A nanobody against a putative Se/S carrier protein-like domain

A tyrosine on a helix, flanked by a lysine and an isoleucine, marked our site on the putative Se/S carrier protein-like domain-containing protein from Clostridium. A neighbouring strand and several loops completed the surface.

The target sequence: MNSFNDRNFIVIIASSNRGAFLYKKLIELGVNVEIMATPCRLSKGCTRSIKCSREQFDIIKEQAQKYNITINGIYERIIENKKYKYVKVE

The starting nanobody: EVQLVESGGGLVQAGESLRLSCAASGSTSSILQWGWYRQPPGKQREGVAVINNKGNTFYAESVKGRFAISKANAKNTVYLQMNSLRPEDTAVYYCKVDDAFNSYWGQGTQVTVSS

Modelled complex:
Amino acid sequence: MNSFNDRNFIVIIASSNRGAFLYKKLIELGVNVEIMATPCRLSKGCTRSIKCSREQFDIIKEQAQKYNITINGIYERIIENKKYKYVKVE
Amino acid sequence: EVQLVESGGGLVQAGESLRLSCAASGSTSSILQWGWYRQPPGKQREGVAVINNKGNTFYAESVKGRFAISKANAKNTVYLQMNSLRPEDTAVYYCKVDDAFNSYWGQGTQVTVSS
């Protein structure tokens, strides 16, 4: 499934280097995700997040587990009053 | 750092075609994914098409069969061929590239499709 319109979820990775590594592995598998800096409200320090759709949670979690990469949470990004709101979903 | 320059936008009639170009310069060897996004009037920016460094392509459902993304690696340029244009394709189109850490955006090019 190509889920451009459903890419409202942010998977928080504890470190920039591990986030970059996970992103590279997902791209190698043909998983259509985006890389972004973790919003400051969701993490202290310079971490990276994978922006994805709900259908991609399983493959992302599988790859993180395979490479012993810690996921610090998954949030839904919702727009309210022209601002982003983040709701933890896992 | 990567700089992006889009071109090829304009005003066309419904049913016509346009080809957008996005030329990348700077640290281009680290790019993993190239994409086209668009922002229709009064709406949020949405994904249109993506090509990654493995050659996989992805399209928004609304453009499948009508739009084609491609890249010319020797020119560090990504293209969006837009066929059978409709008024609802009217938007500012943005080029985006991702390396493993950062995204880089172009300034956008206007595409207007009149009835």

Numbering runs sequentially along each chain, without an antibody scheme. Every structure and binding change here came from a computational model, and none was observed experimentally.

At the start, the binder's CDR1 and CDR3 met that tyrosine, Tyr23, while CDR2 reached the target's Ile27 and Phe4. Each variant was built on, and compared with, the best design so far, which I'll call the template.

(1) We began with F58V and Y59N in CDR2. Phe58 had rested against the target's Phe4, Gly30 and Asn32, and the backbone of Tyr59 had hydrogen-bonded to its Asn2. My guess, from the prediction, was that the pair weakened binding. Val58 lost Gly30 and Asn59 lost the hydrogen bond. Either loss could have mattered, and neither mutation was kept.

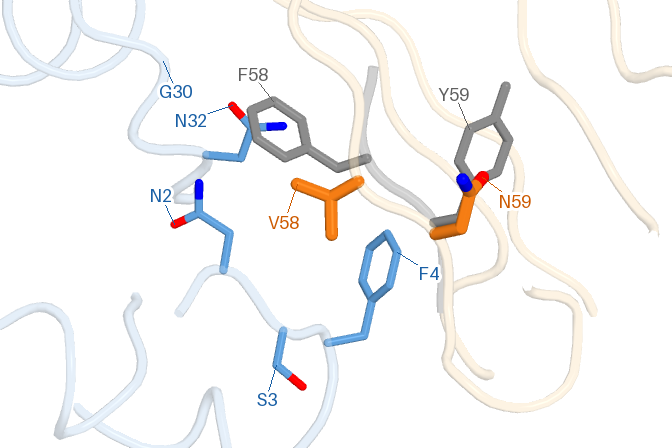
F58V and Y59N near the target's Asn2, Phe4 and Asn32, with old side chains gray, new ones orange and target residues blue. In every panel, a dashed line is a polar contact in that particular model; the description keeps to bonds found in a majority of the models.

(2) Next came D98I in CDR3, where the aspartate had hydrogen-bonded to the target's Tyr23 and touched Ile35. In the model, this appeared severely detrimental to binding. No reliable pose emerged. An isoleucine side chain cannot accept a hydrogen bond, which may explain the result.

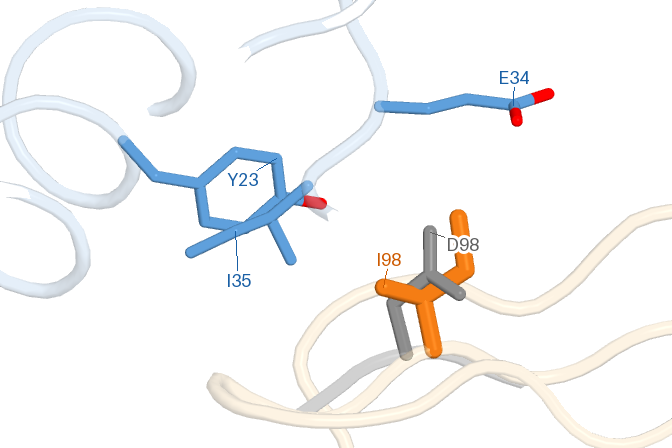
D98I beside the target's Tyr23, Glu34 and Ile35.

(3) This variant combined N53F and S103G. Asn53 had only grazed the target's Ile27, while Ser103 had hydrogen-bonded to the backbone of its Ile35. With both applied, predicted binding was enhanced, and this became the template. Phe53 lay against Ile27 and Glu28, while Gly103 gave up the hydrogen bond. Covering a hydrophobic helix residue with a ring plausibly helped, although the two mutations arrived together.

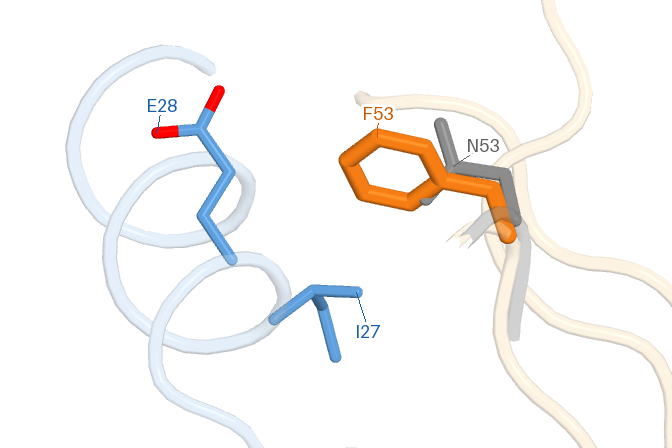
N53F beside the target's Ile27 and Glu28.

(4) Back in CDR3, we had D99G and F101L. Asp99 had made little contact, whereas Phe101 had touched the target's Ala20 and hydrogen-bonded through its backbone to Arg48. Computed affinity stood far below the template's. Leu101 kept that bond but lost Ala20, and the binder's Gln33 lost its bond to Tyr23. A smaller side chain or a floppier loop could have been responsible.

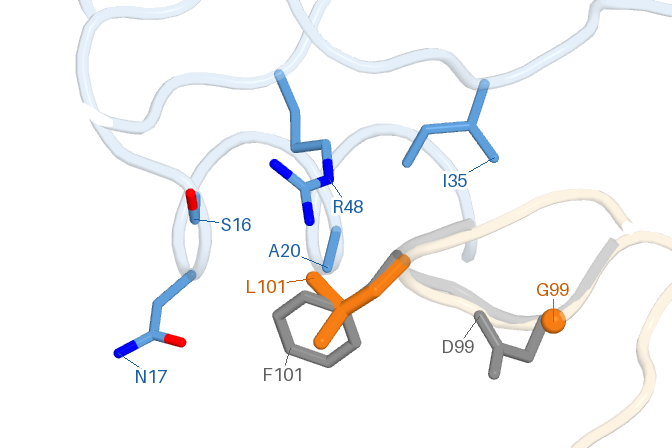
D99G and F101L near the target's Ala20, Ile35 and Arg48.

(5) F53G removed the ring that lay on the target's Ile27 and Glu28. My reading of the model was that this greatly weakened binding. Glycine made no lasting contact, and the binder's hydrogen bonds to Tyr23 and Asn2 disappeared too. This single mutation suggested that the ring helped seat the wider interface.

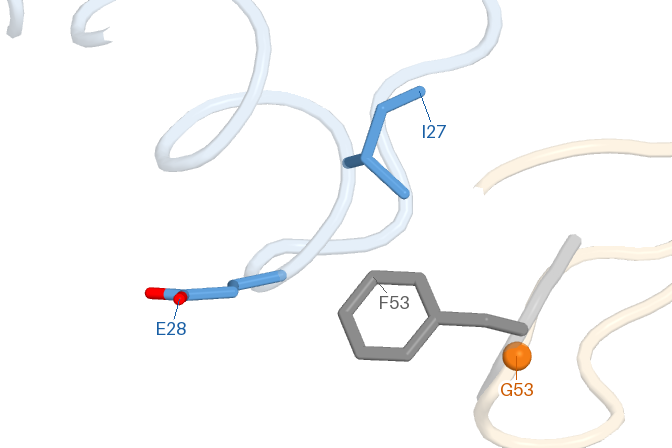
F53G beside the target's Ile27 and Glu28.

(6) N56G replaced a CDR2 asparagine that had just brushed the target's Gly30. It appeared beneficial to predicted binding and was carried forward in the new template. Gly56 itself hardly touched the target, but the pose shifted. The binder's Gln33 moved its hydrogen bond from the backbone of Val33 to that of Ile35, and gained packing against Glu34 and Ile35. Perhaps glycine's backbone freedom let the loop settle differently.

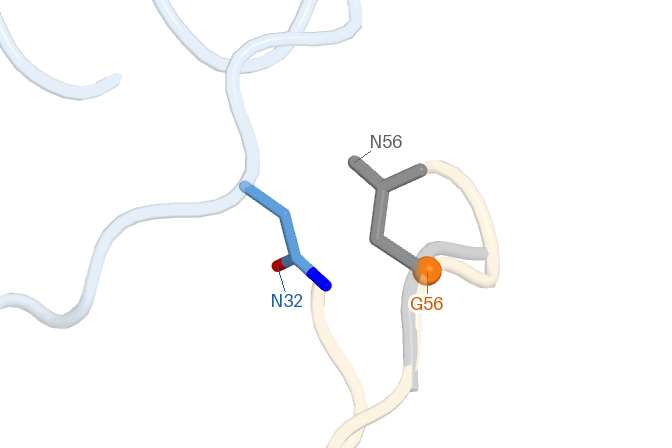
N56G near the target's Asn32, with the two designs superposed.

(7) Then came L32I and F53L. The binder's Leu32 had lain against the target's Tyr23 and Lys24, and Phe53 by now covered both of those plus Ile27. With these mutations, modelled binding was sharply reduced. Ile32 retained its partners, but Leu53 found no stable contact and the pose moved. A regained salt bridge from the binder's Lys96 to Glu34 did not compensate. I suspected the missing ring, without being able to clear Ile32.

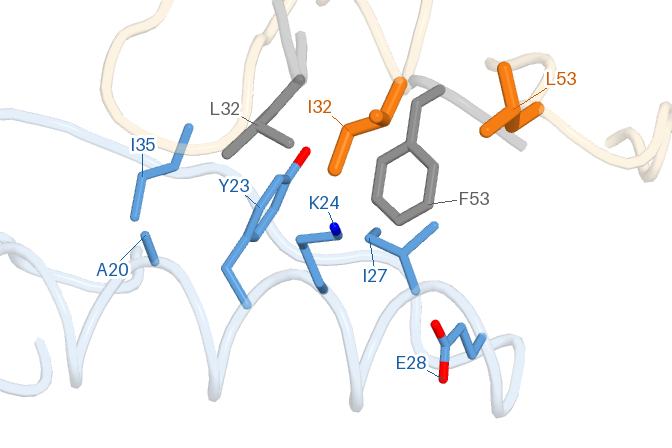
L32I and F53L near the target's Tyr23, Lys24 and Ile27.

(8) L32Y put an aromatic side chain where leucine had met the target's Tyr23 and Lys24. Predicted affinity fell far below the template's. Tyr32 touched the same residues, yet the binder shifted and its Gln33 let go of Ile35. The larger side chain probably fitted only by displacing its neighbours.

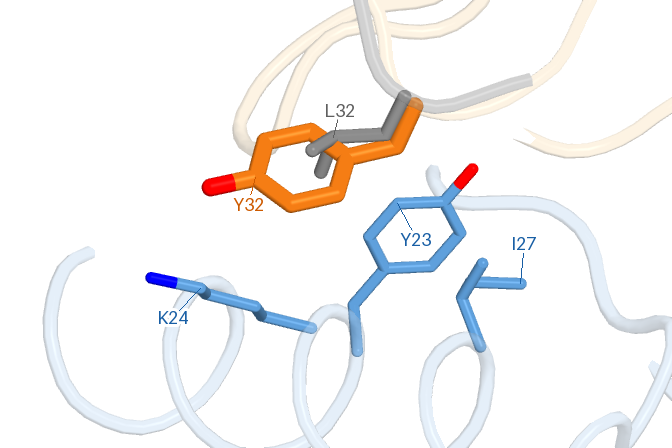
L32Y near the target's Tyr23, Lys24 and Ile27, with the two designs superposed.

(9) Q33W was paired with A100M. Gln33 had hydrogen-bonded to the target's Tyr23 and the Ile35 backbone, while Ala100 had skimmed Ser16, Ala20 and Arg48. My guess from the calculation was that binding weakened drastically. The model could not place the binder with confidence. Tryptophan was unlikely to reproduce the amide's bonds, though methionine's added bulk may also have contributed.

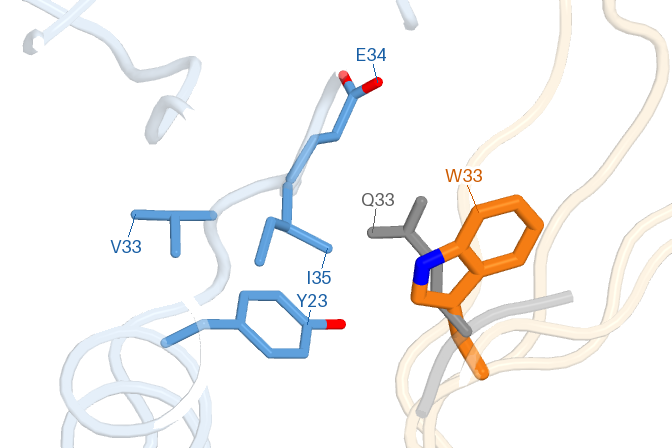
Q33W beside the target's Tyr23, Glu34 and Ile35.

(10) In CDR2 we then had V50Y and Y59H. Val50 had touched the target's Phe4, and Tyr59 now made only glancing contact with its N-terminal residues. Together they appeared inconsequential for predicted binding, so the template stayed. Tyr50 hydrogen-bonded to Arg7 and leaned on Val33 and Glu34, while His59 made no steady contact. Gains and losses may simply have cancelled.

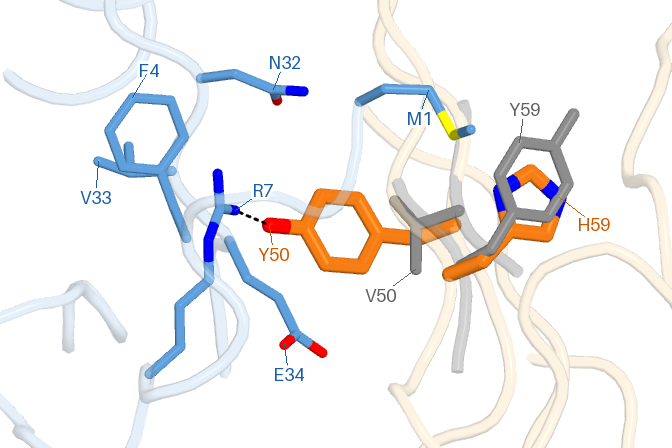
V50Y and Y59H near the target's Phe4, Arg7, Val33 and Glu34.

(11) This variant carried L32S and D98E. Leu32 had covered the target's Tyr23 and Lys24, and Asp98, in the current pose, had touched Ile35 and formed a salt bridge with Arg48. With the pair applied, computed binding was greatly reduced. There was no dependable pose to inspect. Serine offered little hydrophobic surface, and glutamate held the same charge farther out, so either could have spoiled the fit.

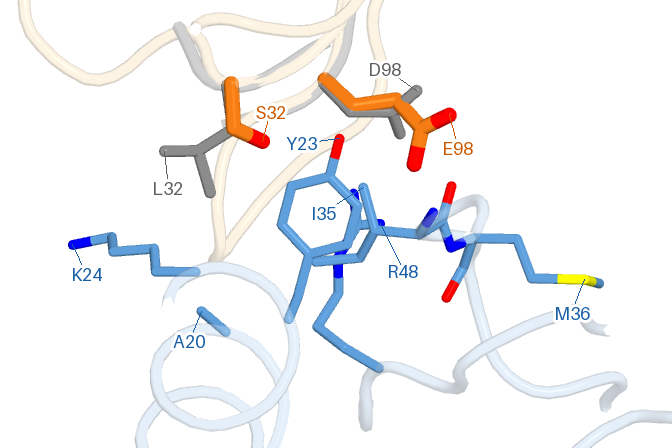
L32S and D98E near the target's Tyr23, Lys24, Ile35 and Arg48, with the two designs superposed.

(12) L32F and F53M changed both binder residues that shared the target's Tyr23 and Lys24. Expected affinity stood far below that of the template. The binder's position was left uncertain. Both new side chains were hydrophobic, so I inferred that shape mattered in at least one of these places.

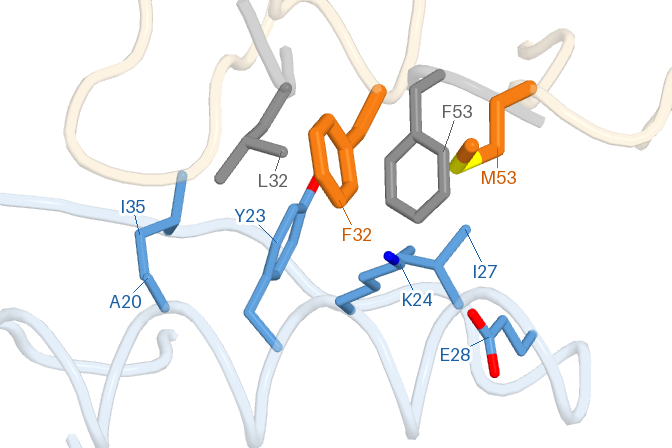
L32F and F53M near the target's Tyr23, Lys24 and Ile27.

(13) L32R introduced a positive charge at the leucine's contact with the target's Tyr23 and Lys24. I took the prediction to mean much weaker binding. No convincing pose was found. Arginine was probably too long for this spot, and repulsion from Lys24 could have added to the cost.

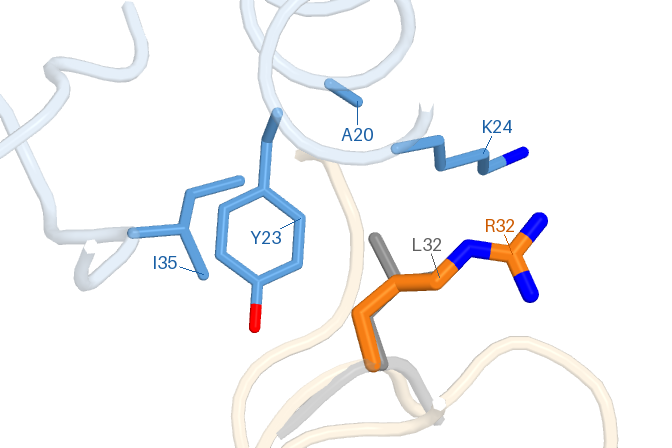
L32R near the target's Tyr23 and Lys24, with the two designs superposed.

(14) Next were N52S and G103F. Asn52 had touched the target's Ile27 and hydrogen-bonded to its Asn32, while Gly103 had scarcely reached Arg48. The combination appeared strongly detrimental to modelled binding. The binder adopted a different pose, with Ser52 grazing Ile35 and Phe103 against the target's Ile79, Lys82, Lys83 and Tyr84. Those new contacts apparently could not replace the old arrangement.

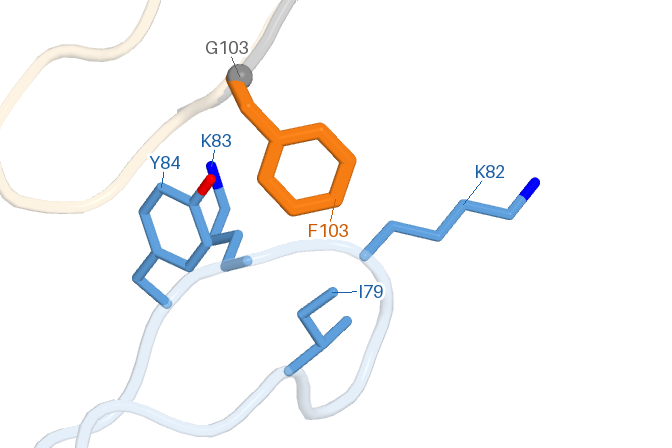
G103F near the target's Ile79, Lys82, Lys83 and Tyr84, with the two designs superposed.

(15) F53Q and F58Q exchanged two CDR2 rings for amides. Phe53 had lain along the target's helix, and Phe58 against its Asn2, Phe4, Arg7 and Asn32. With both applied, predicted binding was heavily reduced. Gln53 made no persistent contact, Gln58 hydrogen-bonded to Asn32 and the Met1 backbone, and the pose shifted. The new bonds seemed a poor trade for aromatic packing.

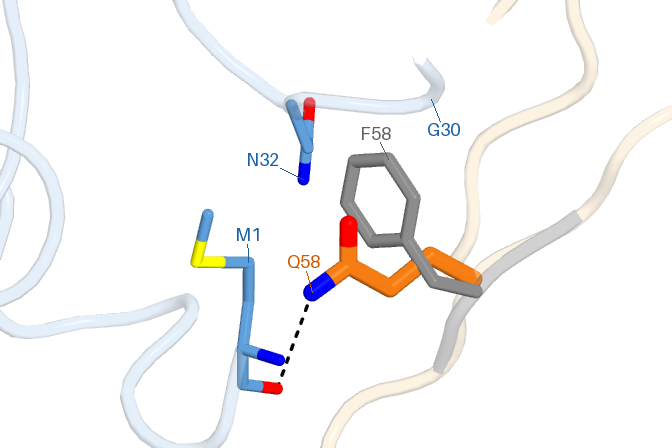
F58Q near the target's Met1, Gly30 and Asn32, with the two designs superposed.

(16) Q33D altered the glutamine that had linked the target's Tyr23 to its Ile35 backbone and rested against Glu34. Computed affinity stood far below the template's. The model settled on no trustworthy pose. Aspartate is shorter, cannot donate a side-chain hydrogen bond and would bring negative charge near Glu34, all plausible reasons.

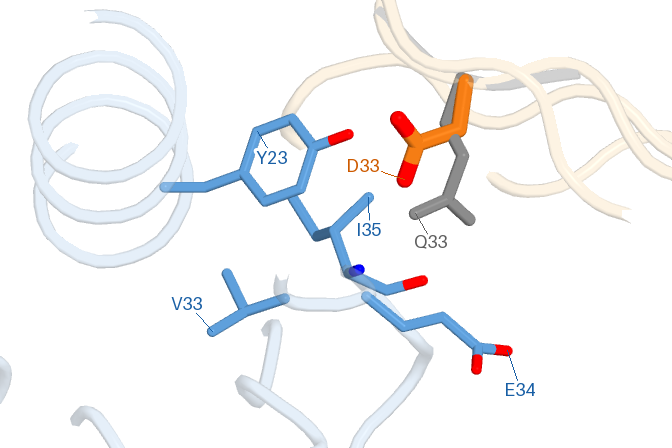
Q33D near the target's Tyr23, Glu34 and Ile35, with the two designs superposed.

The best design overall was therefore variant 6, carrying N53F, N56G and S103G. It was predicted to bind far better than the start, with moderate confidence in its interface.

Its sequence: EVQLVESGGGLVQAGESLRLSCAASGSTSSILQWGWYRQPPGKQREGVAVINFKGGTFYAESVKGRFAISKANAKNTVYLQMNSLRPEDTAVYYCKVDDAFNGYWGQGTQVTVSS

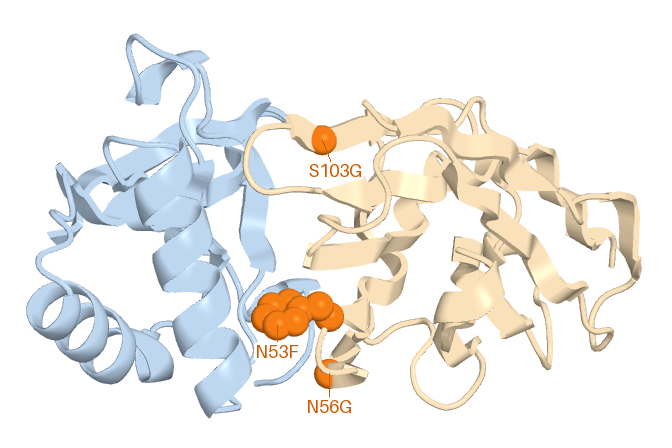
The final complex, with the target pale blue, the binder pale orange and side chains that differ from the start as orange spheres.

So what did this target want? On the helix face formed by its Tyr23, Lys24 and Ile27, the predictions favored a leucine at binder position 32 and a phenylalanine at 53. They favored glutamine at binder position 33, linking Tyr23 to the neighbouring strand, and aspartate at 98, near Arg48. Glycine at 56 helped, apparently indirectly.

Support for the binder's Asn52, Phe58, Phe101 and Gly103 was less direct, since they changed only in pairs, while positions 50 and 59 tolerated one joint substitution. The predictions argued against extra bulk or positive charge at 32, losing the ring at 53, an acid at 33 and a hydrophobic replacement at 98. New contacts did not pay off when the binder lost its seating on that helix and strand.